# Fitting a minibinder to a Burkholderia Fis family regulator

A lone histidine sits midway along a helical patch of a Fis family transcriptional regulator from Burkholderia, surrounded by leucines, glutamines and arginines. That patch was the site for a 70-residue helical minibinder.

Target sequence: MKRRHPLTKAHLLPLPAALVRQQQLRHHVALSMLLDQRAGPTQLAILLNVVEITYLLTSSAEVETVSLARFRQAEMALEACFGQLGEGSVTREFAQREAIEQILAVHDEQLLSVPSHRYLEAQERAKQLADARRSVIPDRS

Starting binder: SLFDRILDLLEDFAETAPDGHRKKLYKMLREIRRAGHHDRRRAYELLEEFLDIVEEIYEEEEEEEERRRQ

A model of the two together, with the target as the first chain:
Amino acid sequence: MKRRHPLTKAHLLPLPAALVRQQQLRHHVALSMLLDQRAGPTQLAILLNVVEITYLLTSSAEVETVSLARFRQAEMALEACFGQLGEGSVTREFAQREAIEQILAVHDEQLLSVPSHRYLEAQERAKQLADARRSVIPDRS
Amino acid sequence: SLFDRILDLLEDFAETAPDGHRKKLYKMLREIRRAGHHDRRRAYELLEEFLDIVEEIYEEEEEEEERRRQ
């Protein structure tokens, strides 16, 4: 379902500080759990969403800060983790630590600076593709 | 360490939390720090509870702001 409201001046402003703090904290806790081999399905889903939102916000920017290959590496590694769940959490060391760390660092900055409407549009786009069982990240370009 | 960085973020959040929640958040932060030295599994369970409270605070702030617009 897609809302059809005109953009307002509030939509051009960055996200509210409370939301930014909440999202950054949520993302970093999930990453910490992943790297300590404590991540369950919830943490993996959070991190996959972050990777995809970061890609969407990066791909629409004039400067590429993370390569396409790094986005694909992180996404594939996270998807592989769903097959590794034992006793409810990931049982092996995460293979793409540098990629996921870079992506979260970039996303922290995006949350501080992008206009609210761009963040909301990226969330909606990622949700639409997830519902269609498709990735937002191209396989090859 | 990565866990220590998370603890710093939690403390920053607790400092800026509304007065009605701040004492509870600091008490939980203390328990998370204590568990983190001996029981990492318990520490992450407490972290998830902390995040639930963070979400509740955000939802309360959104509801209050919405009421002021009506």

Every structure and binding effect described here was computed, and none was measured. Each mutant was built on the best design so far, called the baseline, and compared with it. Replacements always refer to the binder.

## 1. Y44H

Tyr44 lay in the binder's third helix. The starting design could not be placed reliably on the target, so the tyrosine had no contacts to report. When Y44H was introduced, predicted binding improved greatly.

His44 hydrogen-bonded to the target's Ser32 and rested against Met33, Asp36 and Arg38. A compact polar ring probably suited this partly greasy, partly charged spot better than the longer tyrosine. This mutant became the baseline.

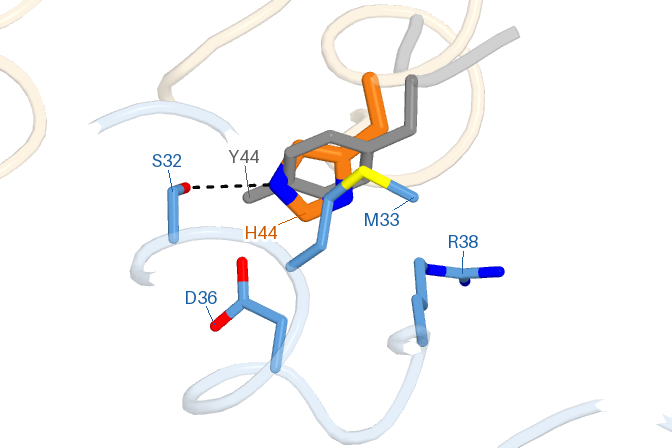
Y44H beside target Ser32, Met33, Asp36 and Arg38, with the old side chain gray, the new one orange and target residues blue. Only one of the repeated predictions is pictured each time, with dashes for its possible hydrogen bonds; the text goes by what most predictions agree on, which may be fewer bonds.

## 2. T16N/R41E/H44F

Binder Thr16 grazed the target's Arg21, Arg41 lay against the similarly charged Arg38, and His44 bonded to Ser32. Following these replacements, the target was predicted to be bound less well than by the baseline.

Asn16 hydrogen-bonded to Arg21, and Glu41 and Asp12 formed salt bridges with Arg38 and Arg21, respectively. Phe44 kept histidine's neighbors but could not bond to Ser32, while binder Leu2 slipped off His28 and Glu48 off Met33. The missing hydrogen bond was a plausible cause, though the replacements were not separated here.

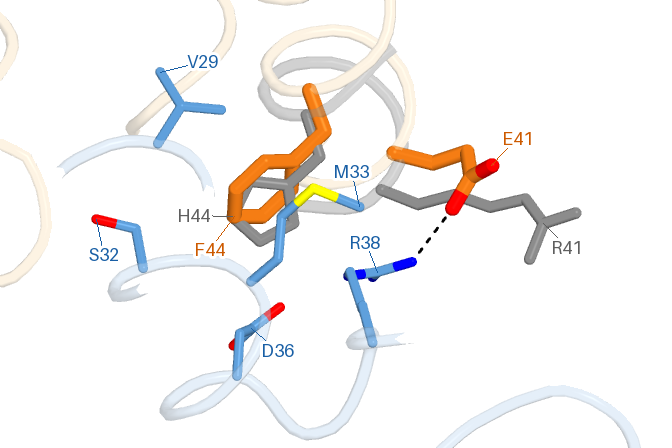
H44F and R41E near target Ser32, Met33, Asp36 and Arg38.

## 3. Y58I

Tyr58, farther along the third helix, leaned on the target's Leu19. The Y58I change helped predicted binding by a wide margin.

Ile58 nestled against Ala18, Leu19 and Gln22, and binder Thr16 gained a hydrogen bond to Arg21. The shorter, branched hydrocarbon probably fitted this end of the site more closely than a broad ring. Y58I joined Y44H in the baseline.

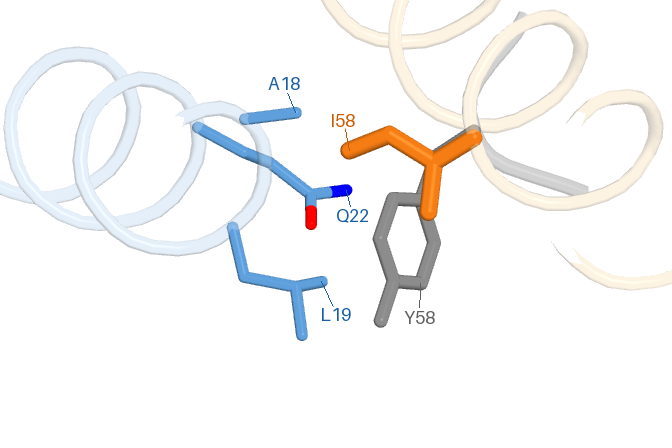
Y58I with target Ala18, Leu19 and Gln22.

## 4. L2V/R34Y/D39S

Leu2, at the start of the first helix, touched the target's His28, Leu31 and Ser32. Binder Arg34, in the second helix, and Asp39, in a loop, had no lasting target contacts. With all three replacements in place, the binder roughly matched the baseline in the predictions.

Val2 reached the same residues as leucine, and Tyr34 and Ser39 stayed out of the interface, which probably explained the tie. The baseline stood.

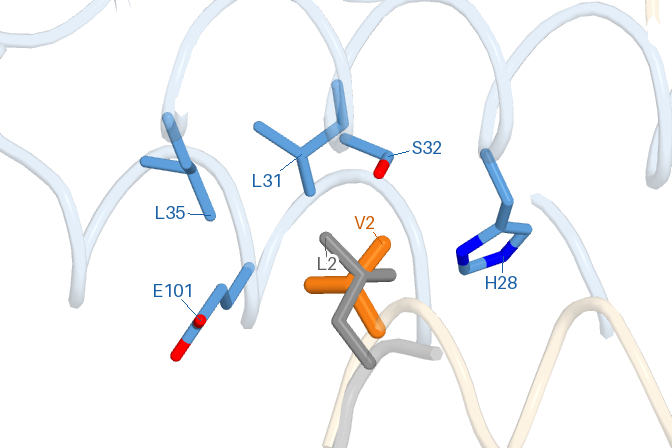
L2V near target His28, Leu31 and Ser32.

## 5. E61D

Glu61, in the third helix, only brushed the target's Ala18. When E61D was introduced, computed binding was essentially unchanged.

The shorter aspartate kept the charge but made no steady contact, suggesting that the touch on Ala18 had counted for little. Glu61 stayed.

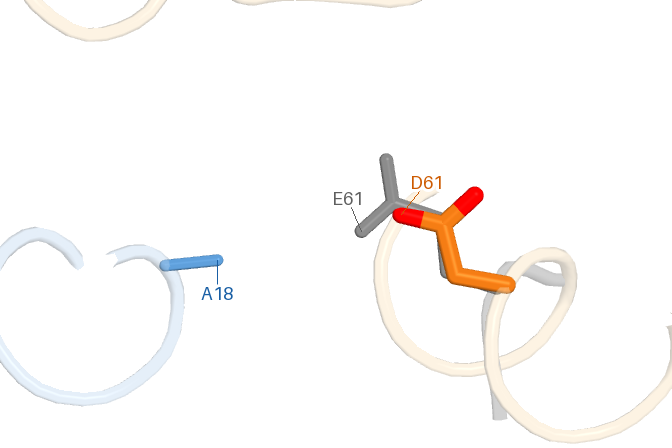
E61D beside target Ala18.

## 6. L2P

Leu2 lay across the target's His28, Leu31 and Ser32. Following L2P, the target was expected to be bound about as well as before.

Pro2 gave up those contacts and merely skimmed Leu35, Arg97 and Glu101. Proline is often tolerated in a helix's first turn, and leucine's packing appeared dispensable. The replacement was not kept.

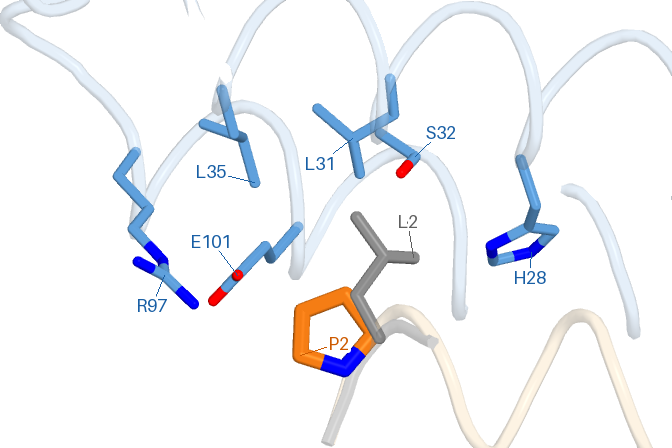
L2P among target His28, Leu31, Ser32, Leu35, Arg97 and Glu101.

## 7. R41E

Arg41, early in the third helix, put its positive charge against the target's Arg38. On its own, the R41E change was neutral for predicted binding.

Glu41 packed against Arg38 and formed a salt bridge with it. Exposed charge pairs often gain little over their interactions with water, which may be why removing the apparent repulsion brought no benefit. Arg41 remained.

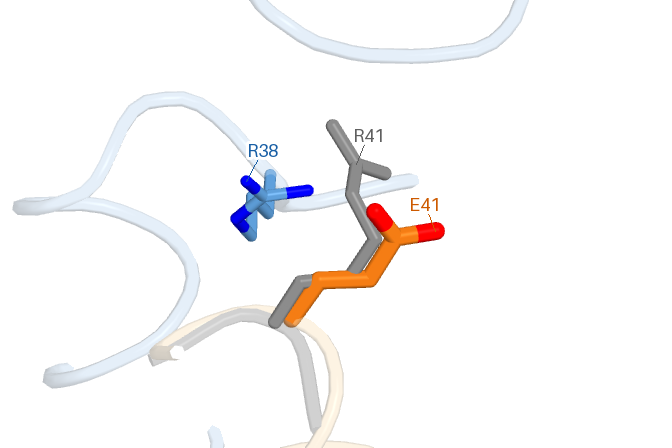
R41E next to target Arg38.

## 8. L9F

Leu9, in the first helix, sat against the target's Gln24, Leu25 and His28. With L9F in place, the binder fell far short of the baseline in modelled binding.

Phe9 touched the same residues, but binder Arg5 lost its salt bridge to Asp108. The bulkier ring may have crowded a snug space and disturbed the helix's seating. Leu9 was retained.

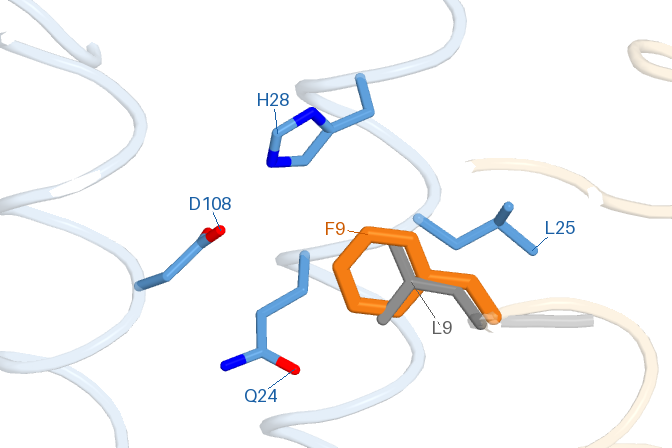
L9F with target Gln24, Leu25, His28 and Asp108.

## 9. L51P

Leu51, midway along the third helix, packed against the target's Leu25, Arg26 and Val29. When L51P was introduced, predicted binding weakened sharply.

The mutant had no reliable placement on the target and was dropped. Proline lacks the backbone hydrogen that a mid-helix residue needs, so it probably distorted the helix as well as removing a central hydrophobic contact.

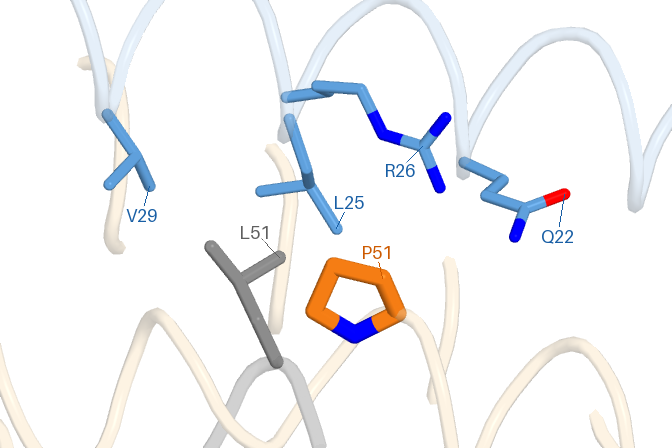
L51P with target Gln22, Leu25, Arg26 and Val29.

## 10. L47V/L51A/E61Q

Binder Leu47 rested on the target's Val29, Leu51 covered Leu25, Arg26 and Val29, and Glu61 grazed Ala18. Following these replacements, the target was predicted to be bound far worse than by the baseline.

Val47 scarcely reached Leu25 and Val29, Ala51 scarcely reached Leu25, and Gln61 still brushed Ala18. Binder Phe13 picked up Gln22, but Thr16, Glu48 and Phe50 lost packing contacts. Shrinking both leucines probably hollowed out the interface, although neither could be blamed alone.

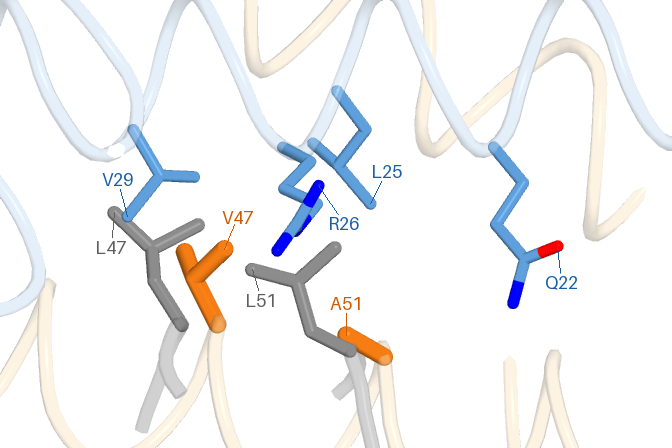
L51A and L47V opposite target Leu25, Arg26 and Val29.

## 11. L2Y/H44N/L47Y

Binder Leu2 touched the target's His28, Leu31 and Ser32, His44 bonded to Ser32 beside Met33 and Asp36, and Leu47 met Val29. The combined change hurt computed binding badly.

Tyr2 retained only Ser32, Asn44 only Met33, and Tyr47 stayed on Val29. Although polar, asparagine did not reproduce histidine's hydrogen bond. That loss was a likely contributor, but the bulk of Tyr47 could also have mattered. None was carried forward.

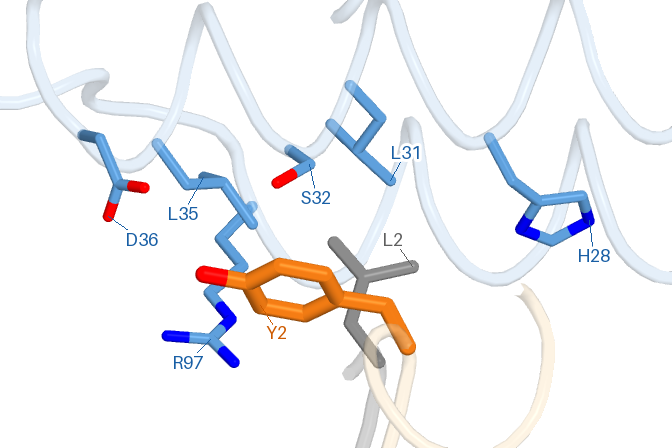
L2Y near target His28, Leu31, Ser32 and Leu35.

## 12. I6L

Ile6, in the first helix, packed against the target's His28 and Val29. With I6L in place, the binder was predicted to underperform the baseline.

Leu6 kept both partners, and His44 even gained a hydrogen bond to Asp36. However, binder Arg5 lost touch with His28, and Leu2 with His28 and Ser32. Moving the side chain's branch point may have shifted the start of the helix, so isoleucine stayed.

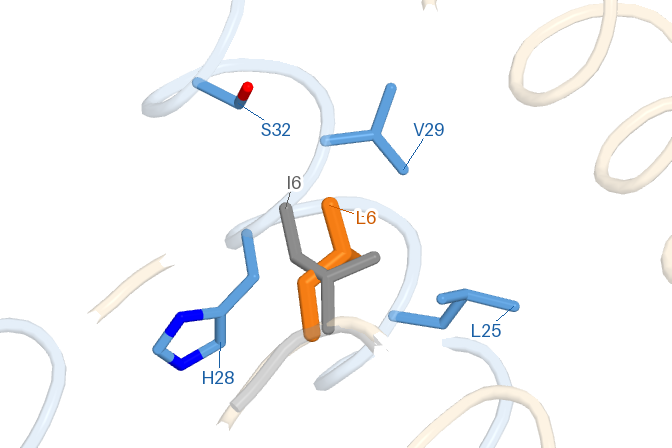
I6L with target Leu25, His28, Val29 and Ser32.

## 13. D8E/F13L/E48L

In the first helix, Asp8 had no steady target contact and Phe13 leaned on the target's Arg21. In the third, Glu48 touched Met33 and hydrogen-bonded to Gln43. When these replacements were introduced, predicted binding improved.

Glu8 remained unengaged, Leu13 reached Leu25 as well as Arg21, and Leu48 kept Met33 without the Gln43 bond. Binder Arg5 gained a hydrogen bond to Gln24 and Asp12 a salt bridge to Arg21, while Thr16 left Arg21 and Leu9 left His28. Fuller coverage of hydrophobic Leu25 may have helped, but no replacement could be credited alone. All three entered the baseline.

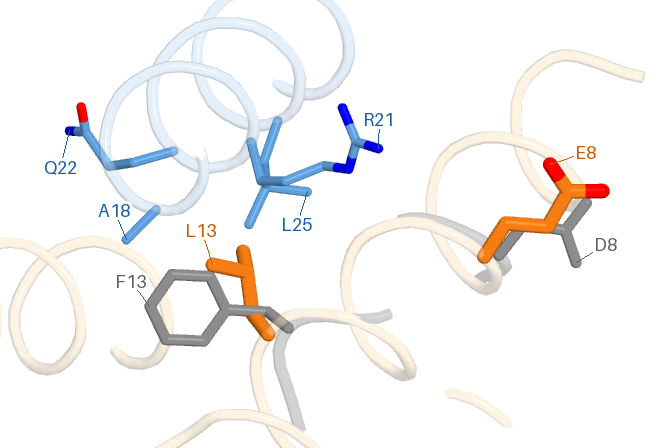
F13L and D8E, with target Arg21, Gln22 and Leu25.

## 14. R41E

In the updated baseline, Arg41 still sat near the like charge of the target's Arg38. Following R41E, the target was expected to be bound about equally well.

This time Glu41 touched Arg38 without a salt bridge. The repeated tie suggested that charge here mattered little, and Arg41 was left alone.

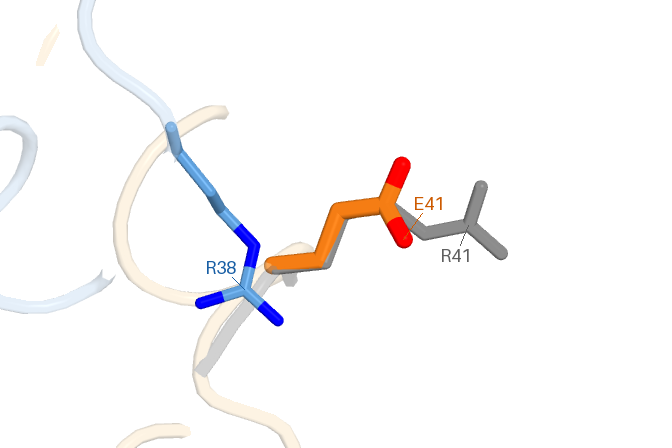
R41E alongside target Arg38.

## 15. L2R

Leu2 still contacted the target's His28, Leu31 and Ser32. The L2R change made no real difference to predicted binding.

Arg2 lay along Leu31 and Leu35 and formed a salt bridge with Glu101, but also approached the positive Arg97. Binder Glu55 gained a hydrogen bond to Gln22. Alongside the valine and proline results, this pointed to a forgiving edge position. The baseline was unchanged.

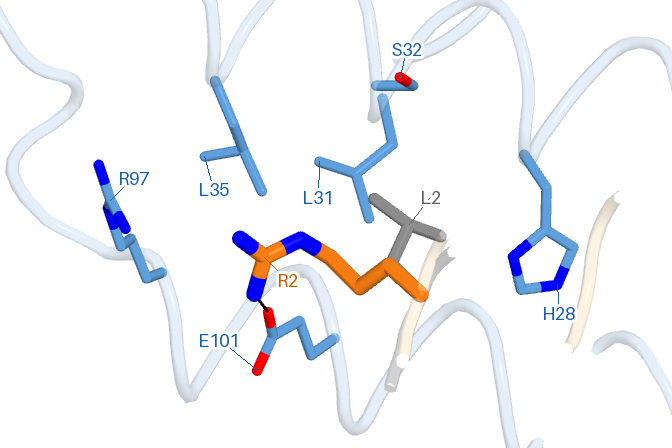
L2R near target Leu31, Leu35, Arg97 and Glu101.

## 16. H44L

His44 hydrogen-bonded to the target's Ser32 and packed against it, Met33, Asp36 and Arg38. With H44L in place, the binder trailed the baseline by a long way in modelled binding.

Leu44 held on to Met33 alone. This single replacement supported what the tyrosine, phenylalanine and asparagine designs had suggested: the spot seemed to need both histidine's compact ring and its hydrogen bonding. His44 stayed.

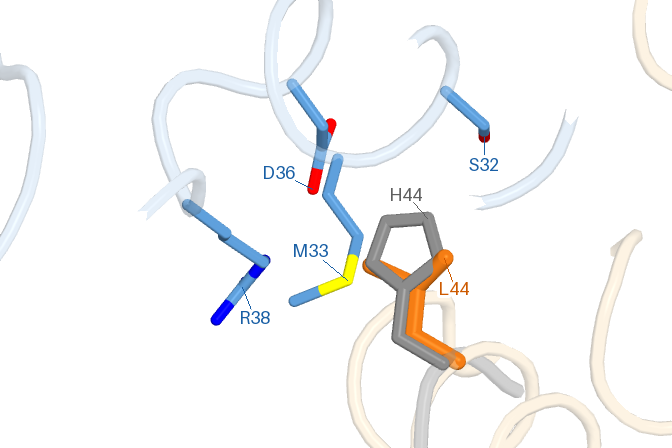
H44L with target Ser32, Met33, Asp36 and Arg38.

## 17. R5E/L9E/L13F

Binder Arg5 bonded to the target's Gln24, lay on His28 and formed a salt bridge with Asp108. Leu9 touched Gln24 and Leu25, and Leu13 touched Arg21 and Leu25. When these replacements were introduced, computed binding weakened greatly.

Glu5 lost all steady contact, Glu9 kept only Leu25, and Phe13 only Arg21. Binder Phe50 left Leu25 and Ile58 traded Leu19 for Ala18, while Glu55 gained a salt bridge to Arg26. Reversing the charge facing Asp108 and putting a carboxylate against Leu25 were both plausible costs. The mutant was discarded.

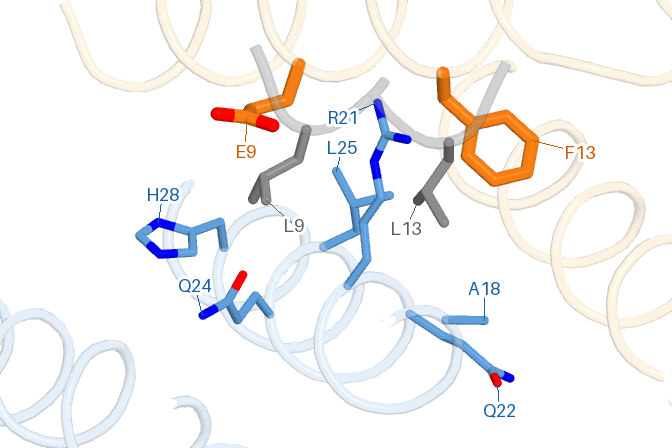
L9E and L13F facing target Arg21, Gln24, Leu25 and His28.

## 18. L48A

Leu48 rested on the target's Met33. Following L48A, the target was predicted to be bound about as well as by the baseline.

Ala48 made no lasting contact, so leucine's packing on Met33 had apparently contributed little. The baseline kept Leu48.

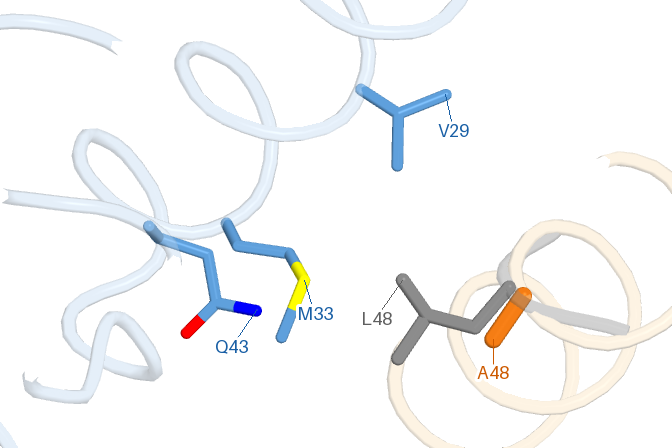
L48A near target Val29, Met33 and Gln43.

## What this target wants from a binder

The best design overall was mutant 13, carrying D8E/F13L/Y44H/E48L/Y58I. It had a confidently modelled interface and was predicted to bind far better than the start.

Final binder: SLFDRILELLEDLAETAPDGHRKKLYKMLREIRRAGHHDRRRAHELLLEFLDIVEEIIEEEEEEEERRRQ

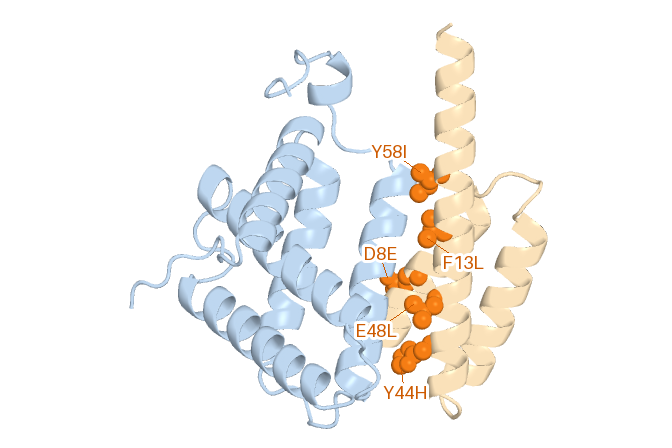
The final complex, with the target pale blue, the binder pale orange and side chains that differ from the start as orange spheres.

The predictions favored two binder helices covering the target's Leu25 and Val29 with well-fitted hydrophobic side chains. Ile6, Leu9, Leu10 and Leu13 came from the first helix, and Leu47, Phe50 and Leu51 from the third. At the ends of the site, the clearest preferences were histidine at binder position 44, bonding to Ser32, and isoleucine at 58, against Leu19 and Gln22.

Around that core, the final model paired binder Arg5 with the target's Asp108, Asp12 with Arg21 and Arg40 with Asp36, though none was tested alone. Binder positions 2, 41, 48 and 61 tolerated the single replacements tried, and new salt bridges from 2 or 41 brought no predicted gain.

The predictions argued against replacing His44, putting a large ring at 9 or 58, swapping Ile6 for leucine, or placing proline at 51. With less certainty, because the replacements came in groups, they also disfavored shrinking Leu47 and Leu51 and putting acidic side chains at 5 and 9.